Editing a nanobody against an NTF2 domain protein

The target is a nuclear transport factor 2 (NTF2) domain-containing protein from Cyanobacteriota: MSAVQSKESIDIQGINEPRIQQYFQSLNGSDYEKTASLFAESGVMHPPFESGITGRDAILSYLHKEAIDIKAYPREAISRILEDNQTQIKVAGKVETPWFGVNVSWLFTLNENLQILDVKIKLLASPQELLSLRK

The starting nanobody, numbered sequentially along its chain, is: EVQLVESGGGLVQPGGSLRLSCAASGFTLNTYFMAWYRQAPGKGRELVAGIFHNGYILYADSVKGRFTISRDNAKNTLYLQMNSLRPEDTAVYYCAAFGRDPDTRKPEQHWGQGTLVTVSS

Predicted structure:
């Protein structure tokens, strides 16, 4: 892996999962159709302020309304395989909003075809919580 | 019209306590991200504590364990209980509300006038 981010990818220390990189790249590029397409048809997004949003069309509408002017900067992640051949990936990083920057974790669950079944987004108080030596 | 009015600042000795209040009008405060920021002389504003509409709470590391943010939805009032105060907590404290315009979805922010907290012997 090069020490410098390539022009089309986001370098997340601890994993090299293209689906997760594509999520952040498309989100930051405001390509919300691509972002929504990464979900399974009945996939769920759980934003920190709202109940779960189910399905690609609903997620697309949400992103067009709520993701404007928000940029995500994932830094590091860990992954594990769950019993049903699903992959869980916890990503830690930062989000810049028009009002403030915040530390964030994303908990992705991917199916066997690497589509996003579920992503839970939580805001954290400090960079130390993102580095996850605190439980 | 949205208005935020802080009160409760003052002079206190190190180790002392103060409780800040922020009376909100023009909106129901549990529909916004409500926060306390502070600005020390010669410094930028920094987030101290925030509470989201769903009750999730954030604290800056420098105040965690000493400060407690809370809200009273019946009084539409945000609070900051500040304990074990240190000279470095000296600042103007601002109440803020963050959300989006319901029609345009553009981000909006509303700020109070600030209340001065001085921690000094």
């Amino acid at each position: 892996m090069s020490a410098v981010q390539s022009k089309e990818s986001i370098d997340i220390q601890g994993i090299n999962e293209p689906r997760i990189q594509q999520y952040f790249q498309s989100l930051n590029g405001s390509d919300y159709e691509k972002t929504a397409s990464l979900f399974a048809e009945s996939g769920v997004m759980h934003p920190p302020f709202e109940s779960g949003i189910t399905g690609r069309d609903a997620i697309l509408s949400y992103l067009h309304k709520e993701a404007i002017d928000i940029k995500a900067y994932p830094r590091e992640a860990i992954s594990r395989i769950l019993e049903d051949n699903q992959t869980q990936i916890k990503v830690a990083g930062k989000v810049e909003t028009p009002w403030f920057g915040v530390n964030v974790s994303w908990l992705f669950t991917l199916n066997e075809n690497l589509q996003i079944l579920d992503v839970k987004i939580k805001l954290l108080a400090s960079p130390q919580e993102l580095l996850s030596l605190r439980k | 019209e949205v208005q935020l009015v802080e009160s409760g600042g003052g002079l206190v000795q190190p180790g002392g306590s103060l409780r800040l209040s922020c009376a909100a009008s023009g909106f129901t405060l549990n529909t916004y991200f409500m926060a306390w920021y502070r600005q020390a002389p010669g410094k930028g504003r920094e987030l101290v504590a925030g509470i989201f509409h769903n009750g999730y709470i954030l604290y800056a590391d420098s105040v965690k364990g000493r400060f407690t943010i809370s809200r009273d939805n019946a009084k539409n009032t945000l609070y900051l209980q500040m304990n074990s105060l240190r000279p470095e907590d000296t600042a103007v404290y601002y109440c803020a509300a963050f959300g989006r315009d319901p029609d345009t979805r553009k981000p909006e922010q509303h700020w109070g006038q600030g209340t001065l907290v001085t921690v000094s012997s």

Every structure and binding outcome described here comes from prediction rather than measurement.

The first candidate carries M34T in CDR1 and is predicted to be harmless, though no better than the starting design. Neither binder can be placed reliably on the target, so there are no contacts to interpret. The starting design remains the reference, the best design so far and the one on which new edits are made.

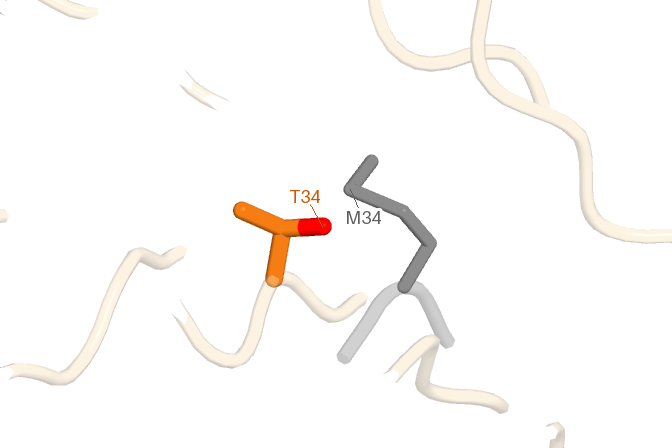
The site of M34T has no target residue near enough to draw; close-ups show the old side chain in gray, the new one in orange and target residues in blue. The close-ups each come from a single predicted structure, whose polar contacts are dashed; the text counts only contacts that most of the models share.

The pair H53I/R100K, in CDR2 and CDR3, underperforms in silico. It makes one position aliphatic and keeps a positive charge at the other, but with no dependable model of either complex, the decline has no structural explanation. Both edits are dropped.

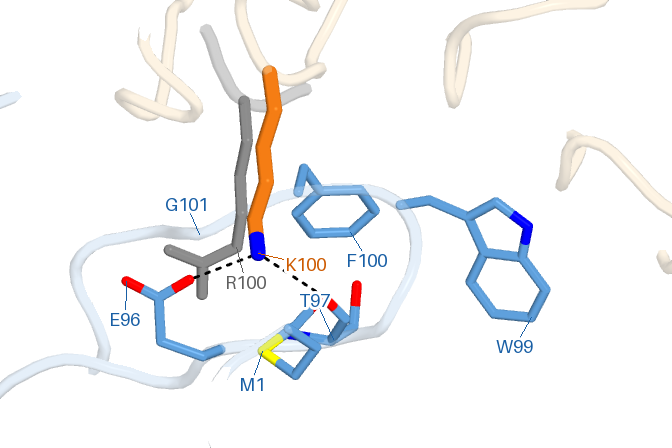
R100K, with the old binder laid onto the new pose, is shown near target Glu96, Trp99 and Phe100.

With R105Y in CDR3, the modelled interface improves. The nanobody now takes up a defined position, in which its Tyr105 rests against Lys65 in a target helix. An aromatic ring can lie along the hydrocarbon part of a lysine without bringing another positive charge near it, which may explain the gain. This candidate becomes the reference.

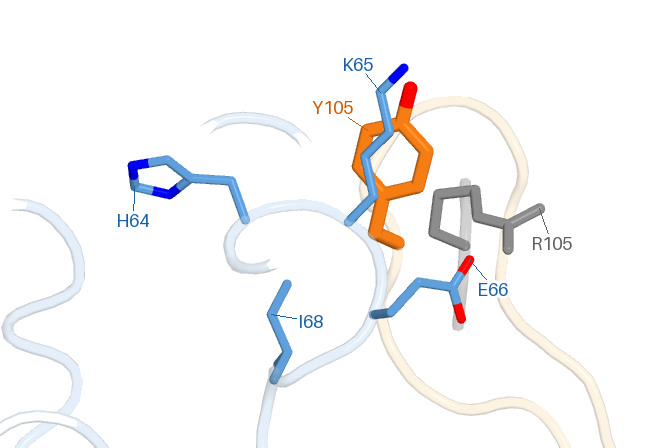
R105Y is shown beside target His64, Lys65, Glu66 and Ile68.

R100F, also in CDR3, is predicted to be very harmful. In the reference, binder Arg100 hydrogen-bonds to the backbone of target Glu66 and Ile68 and lies against both residues and Trp99. Phenylalanine offers bulk but no side-chain hydrogen-bond donor, a likely reason why the candidate loses its defined placement.

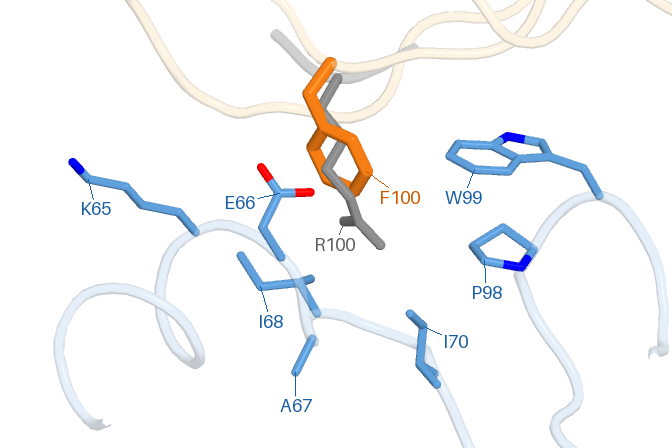
R100F is overlaid on the reference pose among target residues including Glu66, Ile68 and Trp99.

When F52W/L58W is introduced in CDR2, predicted affinity falls sharply. Binder Phe52 normally meets target Phe49, Phe100 and Leu123, while binder Leu58 meets target Phe100 and Val102. No reliable complex emerges with the tryptophans. They may be too large for this hydrophobic patch, although their separate effects are unknown.

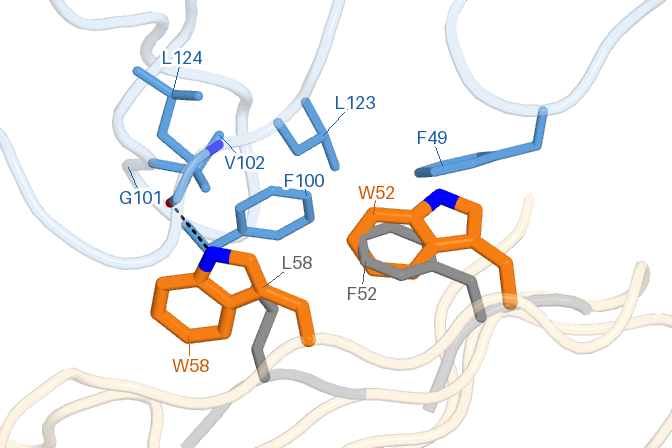
F52W/L58W is shown with target Phe49, Phe100, Val102 and Leu123.

Y105G is expected to hurt. Glycine removes the ring that lay against target Lys65, and the binding arrangement becomes uncertain again. This suggests that tyrosine contributes something of its own, beyond removing the original arginine's charge.

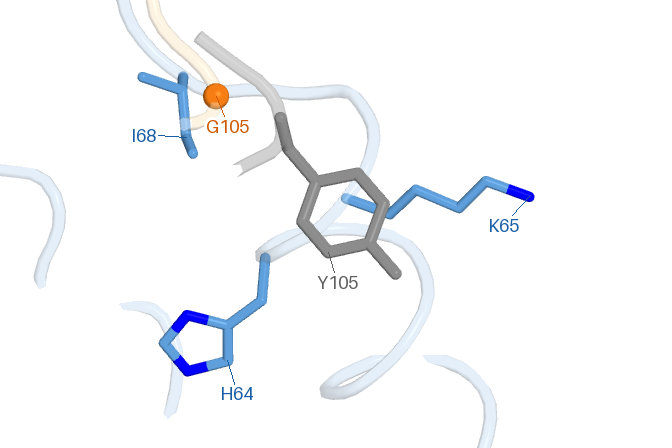
Y105G is shown near target His64, Lys65 and Ile68.

Under F52Y/Y56K, the modelled interface deteriorates severely. Like Phe52, binder Tyr56 touches target Phe49 and Leu123 in the reference, whereas the candidate has no trustworthy placement. Bringing a hydroxyl and a charge to a nonpolar surface is plausibly costly, but neither edit can be blamed individually.

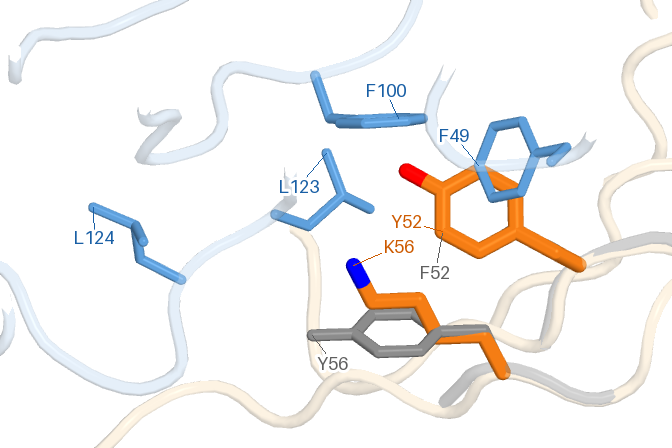
F52Y/Y56K is overlaid on the reference pose beside target Phe49, Phe100, Leu123 and Leu124.

The CDR3 edit P107Y underperforms by a wide margin in silico. Binder Pro107 sits against Pro98 and Trp99 in a target loop, and with tyrosine the prediction settles on no clear complex. The larger ring may not fit, or CDR3 may need the backbone restraint that proline provides.

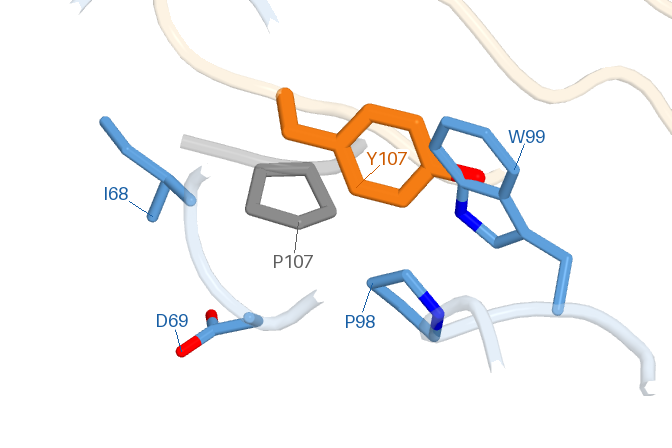
P107Y is overlaid on the reference pose with target Ile68, Asp69, Pro98 and Trp99.

For R100P, predicted affinity falls steeply. Proline cannot reproduce the arginine's reach or its hydrogen bonds to the backbone of target Glu66 and Ile68, and the binder's position is left unresolved. Two very different replacements now point to those bonds as important, though proline may also distort the loop.

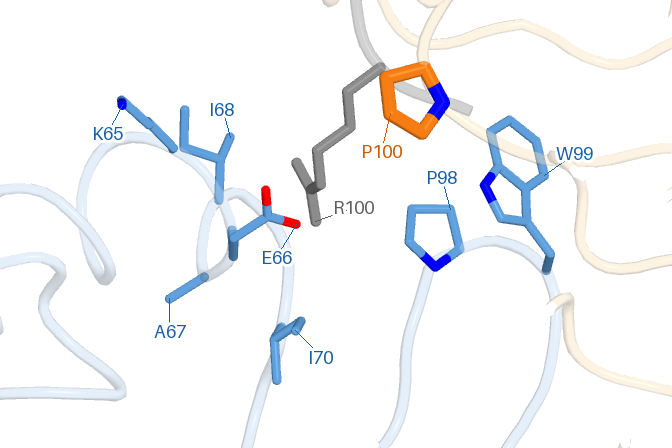
R100P is shown with target residues including Glu66, Ile68, Pro98 and Trp99.

The neighbouring edit G99R leaves predicted affinity essentially unchanged. Glycine and arginine alike only graze target Trp99, so the long side chain appears to be accommodated without adding anything useful. The reference still carries R105Y alone.

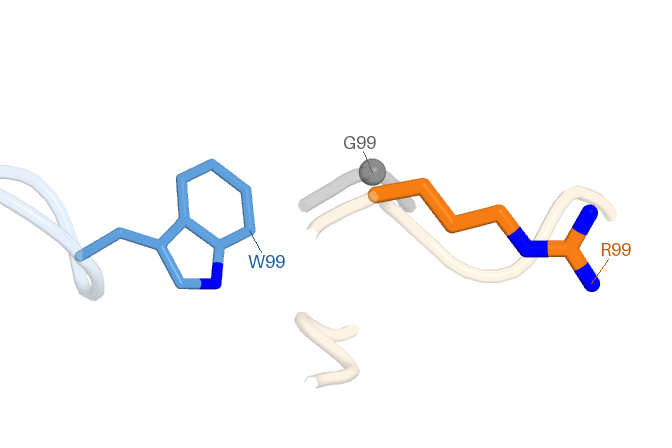
G99R is shown next to target Trp99.

F98L, in CDR3, is predicted to be helpful. Leucine keeps the contact that phenylalanine made with target Trp99, and binder Pro107 gains one with target Asp69. The smaller hydrophobic side chain may let the loop settle more favourably around the tryptophan. The reference now carries F98L/R105Y.

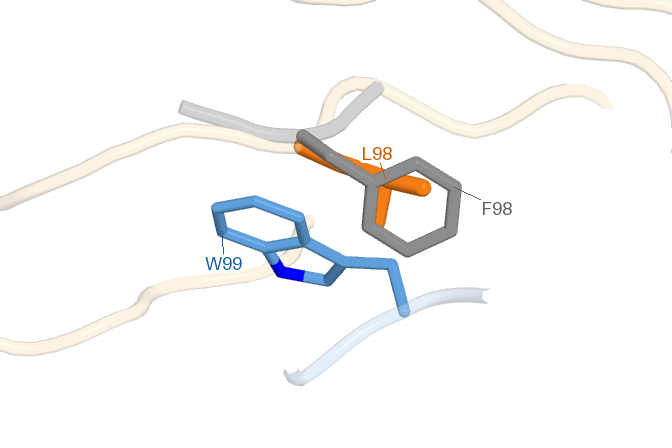
F98L is shown next to target Trp99.

The reversion Y105R underperforms this reference in silico. Arginine retains the contact with target Lys65, hydrogen-bonds to its backbone and forms a salt bridge with target Glu66, but binder Arg100 loses its packing against Glu66. The new polar contacts may not repay that loss and the cost of stripping water from charged groups, so tyrosine stays.

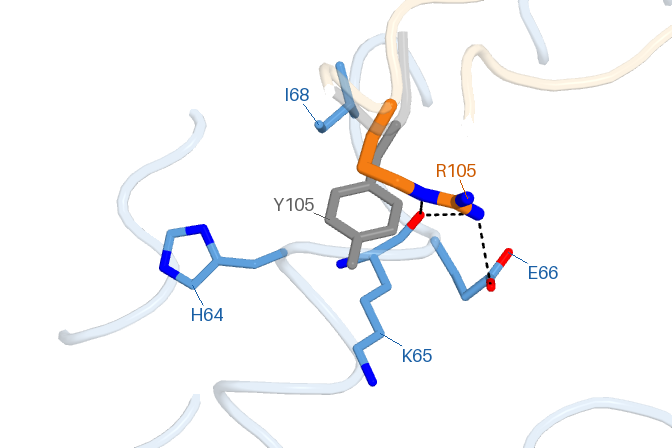
Y105R is shown beside target His64, Lys65, Glu66 and Ile68.

Y56V/Y105D is expected to hurt badly. It removes the binder rings that touch target Phe49 and Lys65, respectively, and no credible binding arrangement remains. Aspartate might seem a natural partner for lysine, but any attraction is evidently insufficient in this pair, whose effects cannot be separated.

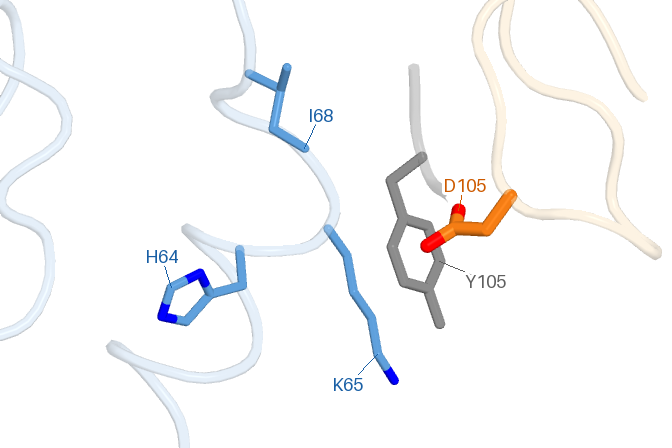
Y105D is overlaid on the reference pose near target His64, Lys65 and Ile68.

Q109E, in CDR3, is predicted to be harmless but brings no gain. Glutamine had no lasting contact with the target, whereas glutamate lies against target Trp99. Meanwhile, binder Glu108 loses its backbone hydrogen bond to the same tryptophan. The two changes may cancel, and the reference is unchanged.

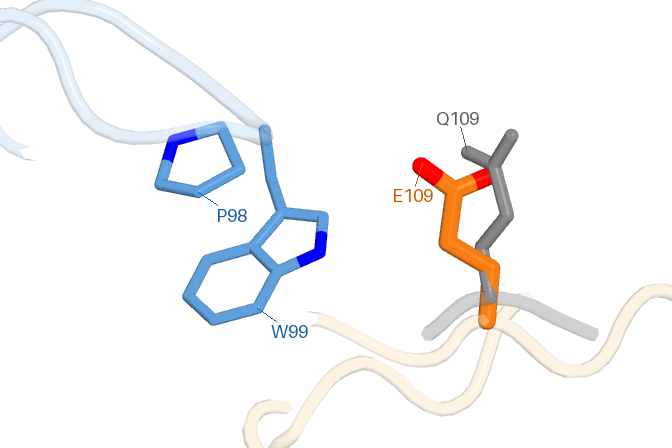
Q109E is shown beside target Pro98 and Trp99.

When Y105G is applied again, now alongside binder Leu98, the modelled interface deteriorates. The complex stays defined this time, but glycine only brushes target His64, Lys65 and Ile68, and binder Glu108 loses its backbone hydrogen bond to target Trp99. The ring's contact with Lys65 thus appears to matter in both backgrounds.

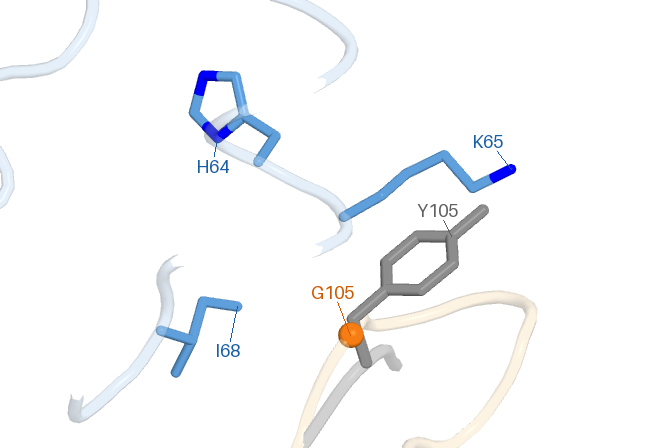
Y105G is shown with target His64, Lys65 and Ile68.

With I57P/Q109E, predicted affinity rises. Binder Glu109 again meets target Trp99, and the backbone hydrogen bond from binder Glu108 is again lost. At position 57 in CDR2, neither isoleucine nor proline touches the target consistently. Since Q109E alone made no clear difference, the gain appears to need the proline, by itself or together with the glutamate. The contacts do not explain why, although proline might stiffen the segment carrying binder Tyr56 and Leu58. Both edits are kept.

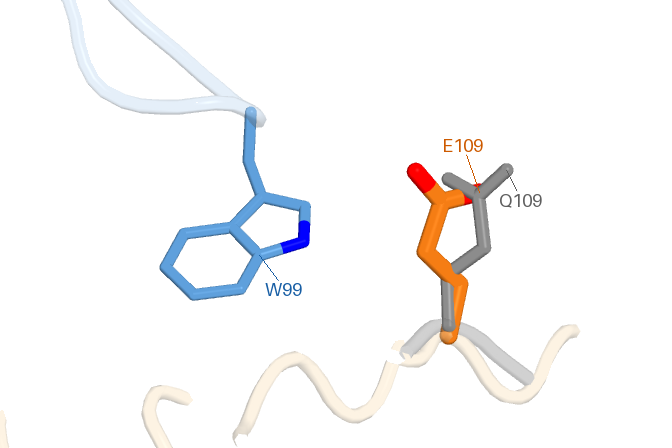
Q109E is shown next to target Trp99.

The best design overall carries I57P/F98L/R105Y/Q109E. It far outperforms the starting nanobody in silico, and its interface is predicted with moderate confidence. Its sequence is: EVQLVESGGGLVQPGGSLRLSCAASGFTLNTYFMAWYRQAPGKGRELVAGIFHNGYPLYADSVKGRFTISRDNAKNTLYLQMNSLRPEDTAVYYCAALGRDPDTYKPEEHWGQGTLVTVSS

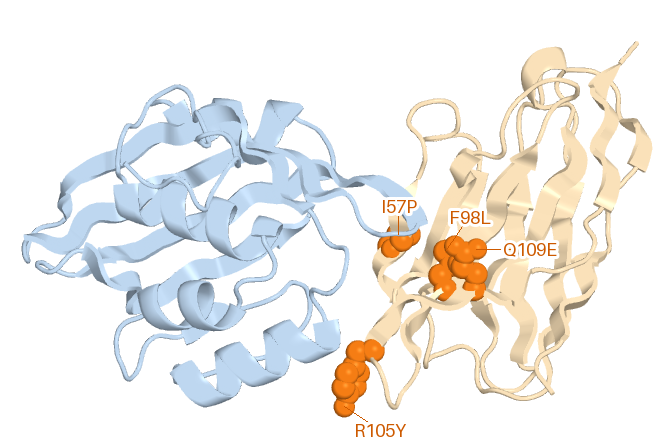
The whole final complex is shown with the target in pale blue, the binder in pale orange and the side chains that differ from the start as orange spheres.

Against this target, the predictions favour a CDR3 that gathers around target Trp99, with leucine rather than phenylalanine at binder position 98 and a compact proline at 107. They favour arginine at binder position 100, donating hydrogen bonds to the backbone of target Glu66 and Ile68, and a tyrosine ring at 105 against target Lys65. Glutamate at binder position 109 also reaches Trp99, but shows a predicted benefit only alongside proline at 57.

The target's hydrophobic patch of Phe49, Phe100 and Leu123 is covered by binder Phe52, Tyr56 and Leu58, with further contacts from Phe33, Leu47 and Asn54. In the binder framework, Tyr37 and Lys64 hydrogen-bond to the backbone of target Trp99 and Ala125, respectively, though no edit tests them. The predictions argue against replacing binder Arg100, enlarging Pro107 or giving up the ring at 105, even for a salt bridge. On the evidence of paired edits alone, they also disfavour extra bulk or polarity against the hydrophobic patch.